The target is a DUF3303 domain-containing protein from Burkholderiaceae, possibly a single domain of it: MTKLWMLNIQGPDDVVAAPSKEDADKVASAFNAYWSAYLAKQRAQSVADGRNPDHWPTVTAVVIEWDGSASEHAESVAKYWPEYAEYLKFDAARTGASS

The starting binder is an antibody Fv, numbered sequentially along each chain: VH: EVQLVESGGGLVQPGGSLRLSCAASGFSLTISFMNWVRQAPGKGLEWVGEILFAVKYITTHYAESVKGRFTISRDDSKNSLYLQMNSLKTEDTAVYYCARIDPFASLLTDDDEDSDPWGQGTTVTVSS VL: DIVMTQTPLSLSVTPGQPASISCKSSQSVVDVFGITLLNWVLQKPGQSPQRLIYEVSNRASGVPDRFSGSGSGTDFTLKISRVEAEDVGVYYCMQNYLKPTFGQGTKLEIK

Predicted structure:
């Protein structure tokens, strides 16, 4: 039996079924890099506005095994996965600043 | 092809309201940083506000000159961005552009830097 | 807000001659990846703005190599090695590190 996988998005408290473990791992990595950068920008903007930067939450994708039915998994992949796959466009390794 | 098309401009009296629309095609608003920028007659570019889309977090920021009067929103089903302008003043007279100004554009695998498009603009005239 | 200051505000150039535009930011525009988020935008007569240079020195697609950007810290420069008639318009520097802000613009004209 092939195991089924999902992303658990800590912060907004979302779950998204993934087409494979490999896809889940790649998207989770890109998602976490993007959200780290996004929240750093929001914290910097808060400082510039004279607001407390520490009120921003953390947002983290974790890859875990799917615990529902295979039909529910397939439905979740079809409905939600395309949006999350967009995070693969983000490639933090392409920065010129990394040494 | 990536495009932005603004609409909804027109002539309005001081204190009136208008709603501008910006239809996006060729890309999704899912992780985009969308902005409204305006240009008064004979003047330079002035940032109006931004809306940031990232998963269920939607964050808006506004220039001080429009804060409390203008509201940016989106409709994902129409892939569209809106600018609701209330309590309009004569100094709001300008061409209004929508633009994707994305601080992460060079970090996206889409190599087309023209993916930070500007629309053609829509004219708002606030006059008695 | 980050203030962007351009000089000169107007520039009249004989075709084939170089042009140079300065931009200063009131504070750092470097993000957490060490990327300097400084851009140049061109608005040709009767047209909407279009991005010319991003991240200080990278030309946007279709921008001729006679355009170059440079700078560090808070001081940035746009250079045109040989001005052509099609280069007329208003040039803005813009930062997109925080809330986007624009310089006052530099109008380039042909003598």
């Amino acid at each position: 039996m092939t195991k089924l996988w999902m992303l658990n998005i800590q912060g907004p408290d979302d779950v998204v079924a993934a087409p494979s473990k490999e896809d889940a791992d790649k998207v989770a990595s890109a998602f976490n890099a993007y959200w780290s950068a996004y929240l750093a920008k929001q914290r910097a903007q808060s400082v510039a506005d004279g607001r407390n930067p520490d009120h921003w939450p953390t947002v983290t994708a974790v890859v875990i095994e799917w615990d529902g039915s295979a039909s529910e998994h397939a439905e979740s992949v079809a409905k939600y996965w395309p949006e999350y796959a967009e995070y693969l466009k983000f490639d933090a390794a392409r920065t010129g600043a990394s040494s | 092809e990536v495009q932005l098309v603004e609409s909804g401009g027109g002539l309005v009296q001081p204190g009136g309201s208008l709603r501008l629309s910006c239809a996006a095609s060729g890309f999704s608003l899912t992780i985009s940083f969308m902005n409204w920028v305006r240009q008064a007659p004979g003047k330079g570019l002035e940032w109006v506000g931004e809306i940031l889309f990232a998963v269920k977090y939607i964050t808006t920021h506004y220039a001080e000159s429009v804060k409390g009067r203008f509201t940016i929103s989106r409709d994902d089903s129409k892939n569209s961005l809106y600018l609701q302008m209330n309590s309009l003043k004569t100094e709001d007279t300008a061409v209004y552009y929508c633009a994707r100004i994305d601080p992460f554009a060079s970090l996206l695998t889409d190599d087309d830097e023209d993916s930070d498009p500007w629309g053609q603009g829509t004219t708002v005239t606030v006059s008695s | 807000d980050i203030v962007m200051t351009q000089t000169p505000l107007s520039l009249s150039v004989t075709p084939g001659q170089p042009a140079s535009i300065s931009c200063k930011s009131s504070q750092s525009v470097v993000d957490v990846f060490g990327i300097t988020l400084l851009n140049w935008v061109l608005q040709k007569p009767g047209q909407s703005p279009q991005r010319l240079i991003y991240e200080v020195s990278n030309r946007a697609s279709g921008v001729p190599d006679r355009f170059s950007g440079s700078g560090s810290g808070t001081d940035f420069t746009l250079k045109i090695s040989r001005v052509e008639a099609e280069d007329v318009g208003v040039y803005y520097c813009m930062q997109n590190y925080l809330k986007p802000t624009f310089g006052q613009g530099t109008k380039l004209e042909i003598k």

The site is mostly helical. One target stretch presents Tyr34, Trp35 and Tyr38, followed by Lys41, Ala44 and Gln45, while another supplies Tyr87, Lys89, Phe90 and Arg94. All structures and shifts in binding here come from computation, not measurement.

What happens on changing light-chain phenylalanine 33 to leucine, asparagine 96 to tyrosine and lysine 99 to histidine? Phe33 rests on target Ala37 and Thr95, Asn96 has a backbone hydrogen bond with target Lys41, and Lys99 engages target Gln45 and Asp49. The candidate ranks lower than the start, which remains the working design. It cannot be placed reliably, so the cause is unclear.

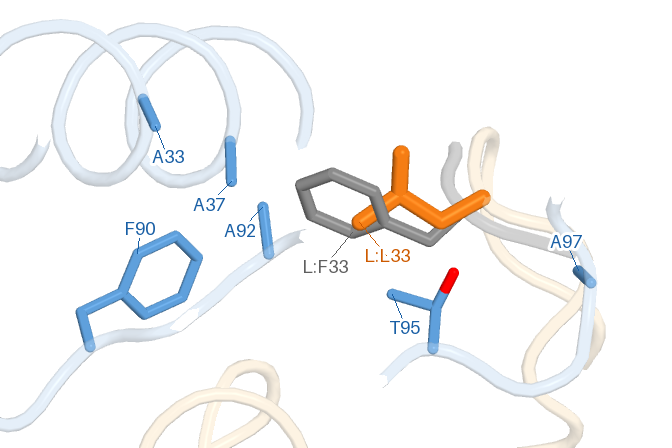
Light-chain phenylalanine 33 (gray) to leucine (orange), overlaid on the earlier pose, with target Ala37 and Thr95 in blue. Each close-up shows one of several predicted models, with close polar atoms joined by dashes; a bond that most other predictions lack is treated as absent in the text.

How about heavy-chain phenylalanine 33 to asparagine and threonine 109 to tyrosine? The phenylalanine touches target Tyr34, Tyr38 and Lys41, and the threonine pairs backbones with target Lys89. Computed binding goes down, and both changes are dropped. No dependable pose emerges to explain why.

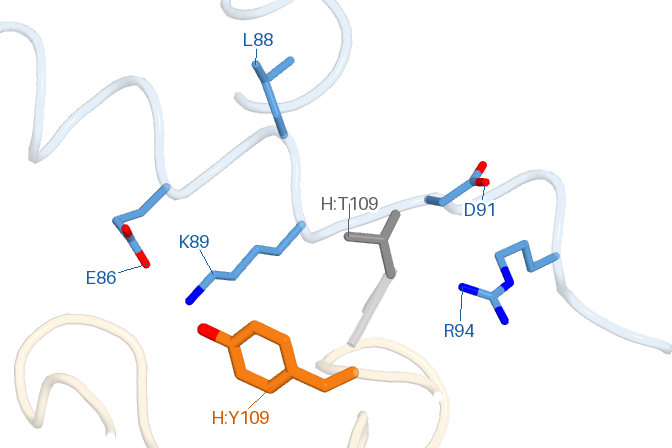
Heavy-chain threonine 109 to tyrosine, overlaid on the earlier pose near target Lys89 and Asp91.

What follows from changing heavy-chain phenylalanine 33 to leucine, tyrosine 57 to tryptophan and leucine 108 to glutamate? Phe33 sits as before, Tyr57 meets target Trp35 and Pro57, and Leu108 contacts target Lys89, Phe90 and Arg94. This candidate ranks higher and becomes the working design. The pose shifts: Trp57 lies against target Pro12, Trp35 and Val59, while Leu33 and Glu108 only graze the target. The larger ring may suit that nonpolar patch, though its contribution is not isolated.

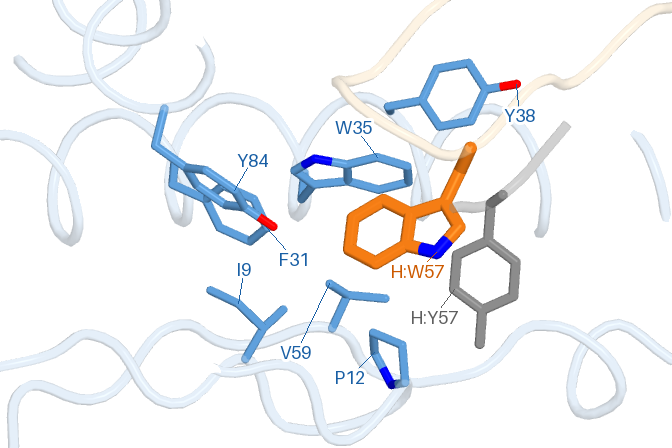
Heavy-chain tyrosine 57 to tryptophan, with target Pro12, Trp35 and Val59.

What does light-chain aspartate 31 to asparagine do? This CDR-L1 aspartate forms a salt bridge with target Arg94. Predicted affinity is about the same, so aspartate stays. The neutral amide finds no lasting partner, but heavy-chain Leu107 gains contacts with target Phe90 and Asp91, which may compensate.

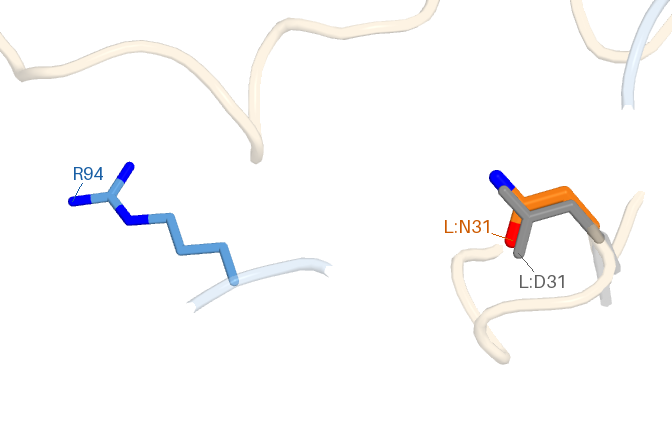
Light-chain aspartate 31 to asparagine, beside target Arg94.

How does light-chain leucine 98 to aspartate fare? From CDR-L3, the leucine leans on target Ala44 and Gln45. The candidate is predicted to bind far more weakly and is discarded. Its placement is uncertain, but a short, charged side chain probably cannot replace leucine's nonpolar packing against the helix.

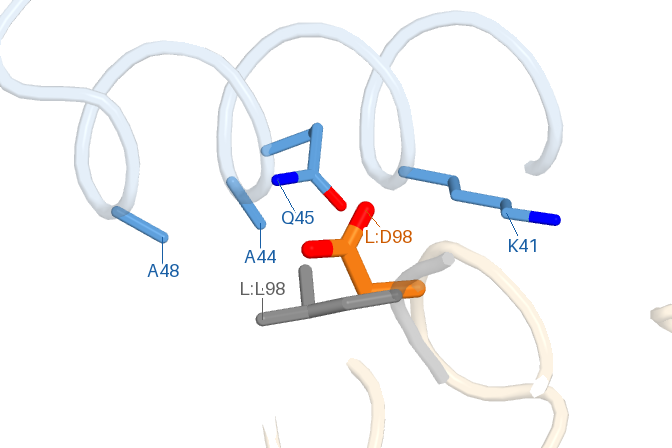
Light-chain leucine 98 to aspartate, overlaid on the earlier pose near target Ala44 and Gln45.

What comes of heavy-chain isoleucine 31 to leucine and leucine 33 to isoleucine, with light-chain aspartate 31 to phenylalanine? The old residues respectively touch target Tyr87, brush Lys41 and pair with Arg94. The candidate ranks far lower and is set aside, with no trustworthy pose. Since losing the aspartate's charge was tolerated earlier, altered branching or the added ring seems a likelier cause.

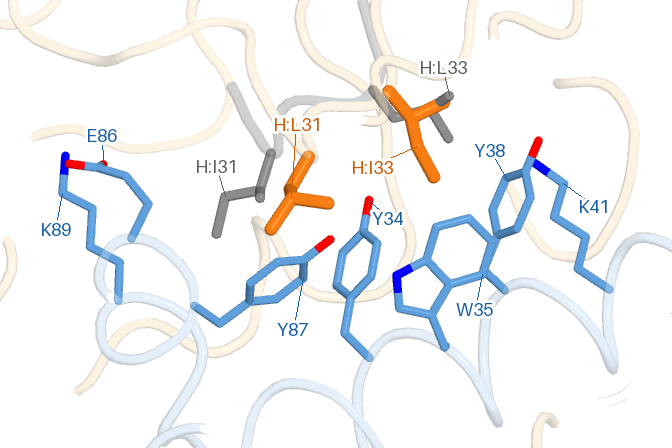
Heavy-chain isoleucine 31 to leucine and leucine 33 to isoleucine, overlaid on the earlier pose near target Tyr34, Lys41 and Tyr87.

And light-chain valine 32 to threonine? This CDR-L1 valine just reaches target Ala40. Computed binding holds roughly level, and valine is retained. The similarly shaped threonine makes the same glancing contact, suggesting that this edge tolerates a hydroxyl.

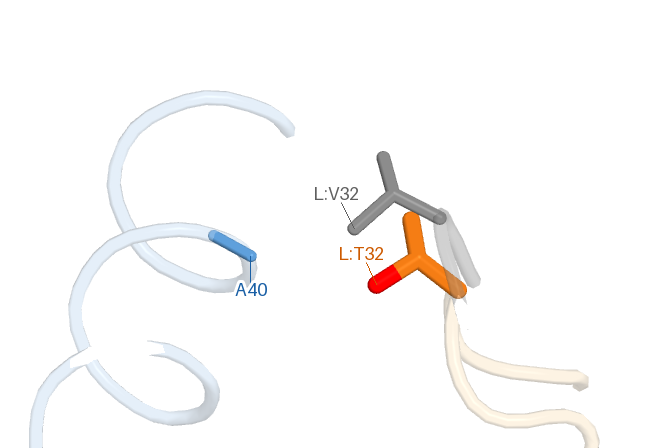
Light-chain valine 32 to threonine, next to target Ala40.

What results from heavy-chain leucine 52 to asparagine and phenylalanine 104 to isoleucine, plus light-chain tyrosine 97 to arginine? Leu52 touches target Tyr34 and Tyr38, Phe104 covers both along with Ala37 and Lys41, and Tyr97 meets target Ala44. The candidate underperforms in silico and is not kept. Asn52 hydrogen-bonds to target Tyr34, but Ile104 loses target Tyr38 and Lys41, and Arg97 leaves target Ala44. Lost packing plausibly outweighs the new bond.

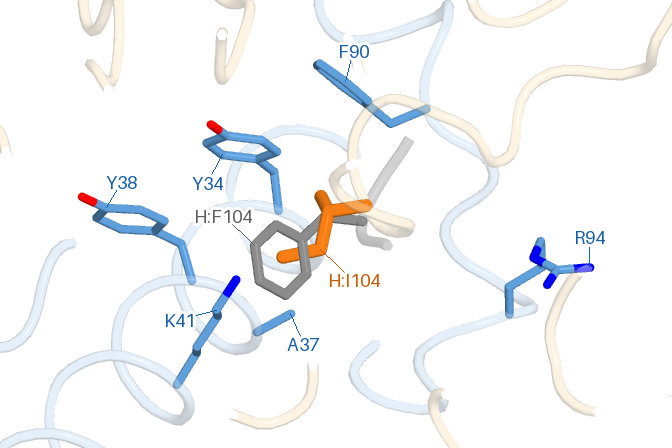
Heavy-chain phenylalanine 104 to isoleucine, with target Tyr34, Ala37, Tyr38 and Lys41.

How do heavy-chain leucine 52 to glutamine and light-chain lysine 99 to asparagine perform together? The leucine lies against target Tyr34 and Tyr38, and the lysine has packing and a backbone hydrogen bond with target Gln45. Predicted affinity is higher, and both changes enter the working design. Gln52 keeps both tyrosines, hydrogen-bonds to target Tyr34 and reaches Trp35, while Asn99 preserves the lysine's contacts. Glutamine's long arm and polar tip may explain the gain, though neither change is tested alone.

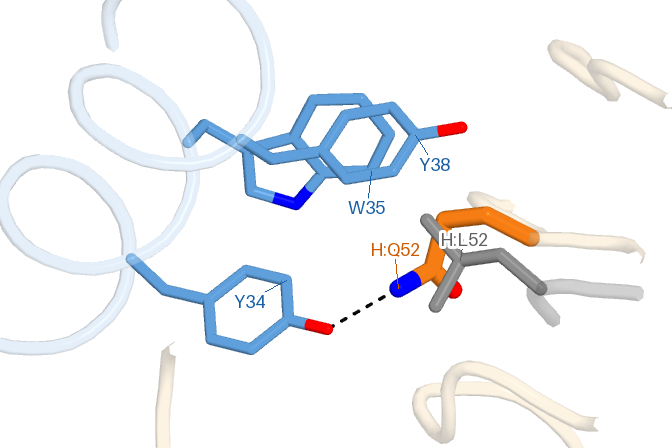
Heavy-chain leucine 52 to glutamine, among target Tyr34, Trp35 and Tyr38.

What about heavy-chain alanine 105 to methionine and leucine 107 to glutamine? Both CDR-H3 residues touch target Phe90, and the alanine also meets Tyr34. The pair ranks lower and is dropped. Met105 adds target Tyr87, but Gln107 holds no stable contact. Either crowding by methionine or the loss of leucine's nonpolar surface could be responsible.

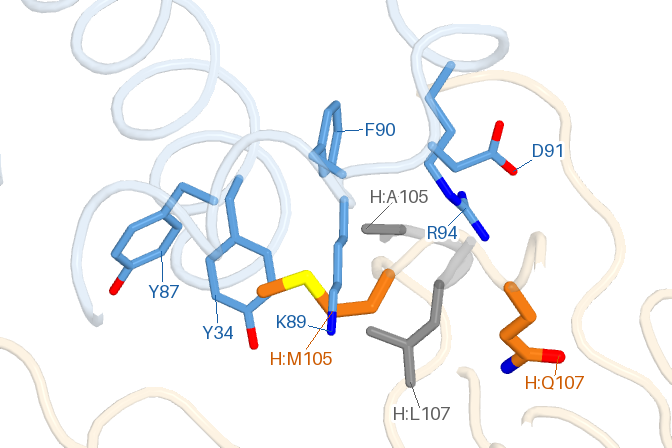
Heavy-chain alanine 105 to methionine and leucine 107 to glutamine, near target Tyr34, Tyr87 and Phe90.

Where do heavy-chain leucine 33 to threonine, lysine 56 to phenylalanine and phenylalanine 104 to histidine lead? Leu33 skims target Tyr34, Tyr38 and Lys41, Phe104 presses on these and Ala37, and Lys56 forms a salt bridge with target Asp14. Computed binding goes down, so the working design stands. Phe56 reaches target Ile9, Pro12, Phe31 and Trp35, but the salt bridge is gone, Thr33 only brushes target Tyr34, and His104 keeps just target Ala37. Those losses may exceed the new packing.

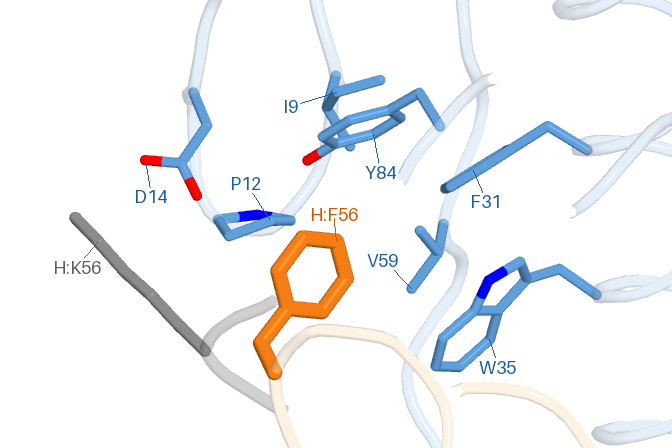
Heavy-chain lysine 56 to phenylalanine, with target Pro12, Asp14, Phe31 and Trp35.

What is the effect of heavy-chain threonine 30 to lysine and leucine 107 to glutamate? They touch target Glu83 and Phe90, respectively. The candidate is predicted to bind more weakly, and neither change is kept. Lys30 still meets target Glu83, whereas Glu107 merely grazes target Lys89, and heavy-chain Glu108 loses its backbone bond there. A charge at 107 may unsettle this loop.

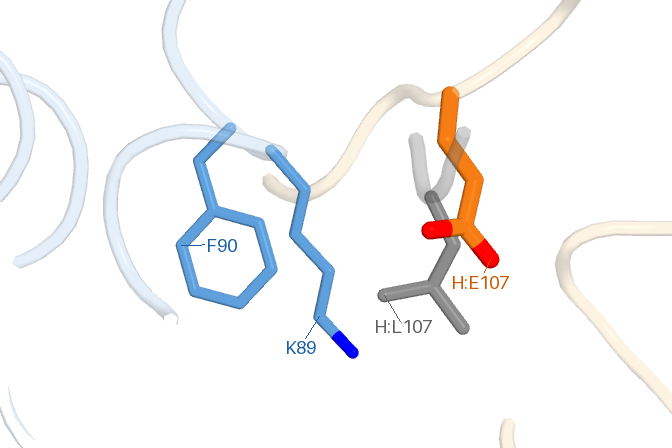
Heavy-chain leucine 107 to glutamate, beside target Lys89 and Phe90.

How does light-chain asparagine 99 to threonine compare? The asparagine sits against target Gln45 and shares a backbone hydrogen bond with it. Predicted affinity is far lower, so asparagine remains. Threonine keeps that bond and adds another to the same residue, so local contacts do not explain the drop. Heavy-chain contacts lost with target Pro57, Glu83 and Glu86 hint at a wider adjustment.

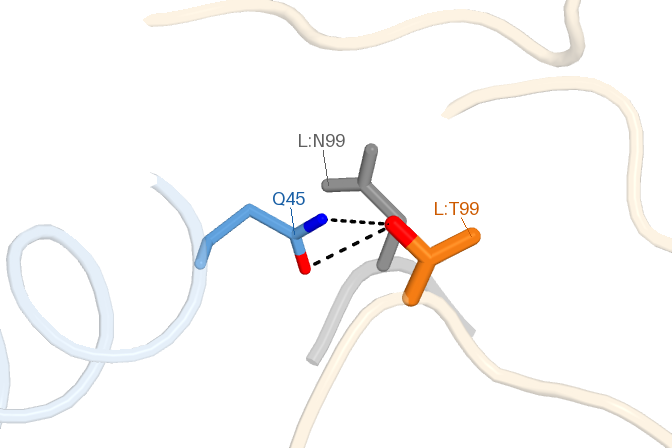
Light-chain asparagine 99 to threonine, at target Gln45.

What happens with heavy-chain alanine 54 to phenylalanine? This CDR-H2 alanine touches target Trp35. The candidate outperforms the working design in silico and replaces it. The ring contacts target Phe31, Trp35 and Val59, probably filling nonpolar space that a methyl group cannot, although heavy-chain Thr30, Val55 and Trp57 give up some packing.

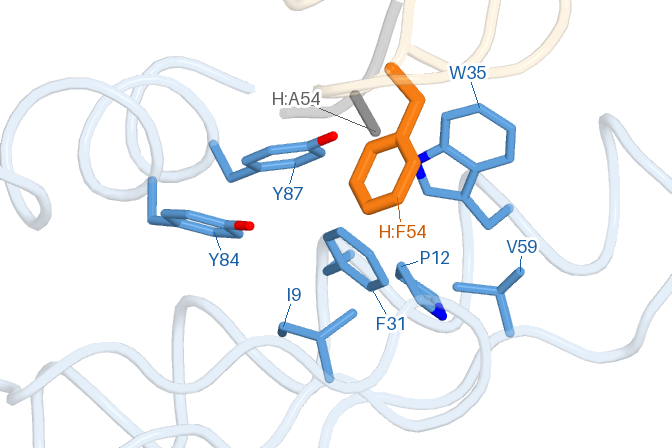
Heavy-chain alanine 54 to phenylalanine, among target Phe31, Trp35 and Val59.

What of heavy-chain glutamate 50 to aspartate, leucine 107 to phenylalanine and glutamate 108 to aspartate? Glu50 forms a salt bridge with target Lys41, Leu107 rests on target Phe90, and Glu108 engages target Lys89 and Asp91. Computed binding goes down sharply, and the changes are discarded. Neither aspartate maintains a contact, and Phe107 only skims target Lys89. Shorter acids may lack reach and the ring may displace the loop, but these effects cannot be separated.

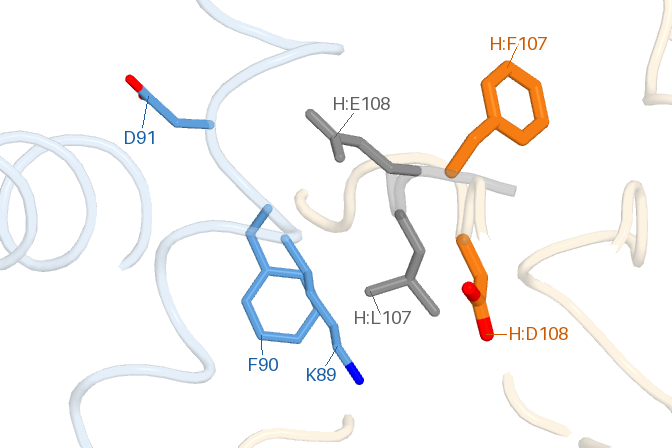
Heavy-chain leucine 107 to phenylalanine and glutamate 108 to aspartate, near target Lys89, Phe90 and Asp91.

The best design overall carries heavy-chain Leu33, Gln52, Phe54, Trp57 and Glu108 with light-chain Asn99. It ranks far higher than the start, and its interface is predicted with confidence.

Its sequence is: VH: EVQLVESGGGLVQPGGSLRLSCAASGFSLTISLMNWVRQAPGKGLEWVGEIQFFVKWITTHYAESVKGRFTISRDDSKNSLYLQMNSLKTEDTAVYYCARIDPFASLETDDDEDSDPWGQGTTVTVSS VL: DIVMTQTPLSLSVTPGQPASISCKSSQSVVDVFGITLLNWVLQKPGQSPQRLIYEVSNRASGVPDRFSGSGSGTDFTLKISRVEAEDVGVYYCMQNYLNPTFGQGTKLEIK

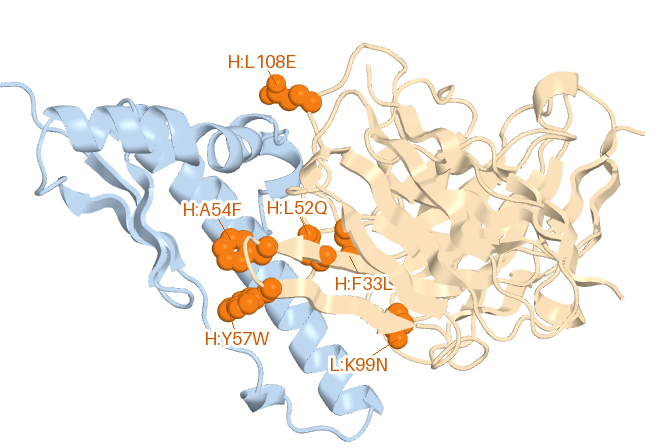
The whole final complex, with the target pale blue, the binder pale orange and side chains that differ from the start as orange spheres.

The predictions favor a binder that covers the target's aromatic surface. On the heavy chain, that means an aromatic ring at 54 against target Phe31, Trp35 and Val59, the only gain traced to a single change. Grouped changes also point to tryptophan at 57, glutamine at 52 bonding to target Tyr34, phenylalanine at 104 spanning the helix, and leucine at 107 beside target Phe90. Around them, heavy-chain Glu50 and Lys56 supply opposite charges for target Lys41 and Asp14. On the light chain, Leu98 and Asn99 are favored where target Ala44 and Gln45 lie.

The clearest things to avoid, by these predictions, are aspartate at light-chain 98 and threonine at light-chain 99. With less certainty, they also disfavor shrinking heavy-chain Phe104, replacing heavy-chain Leu107, or giving up the salt bridges to target Asp14 and Lys41.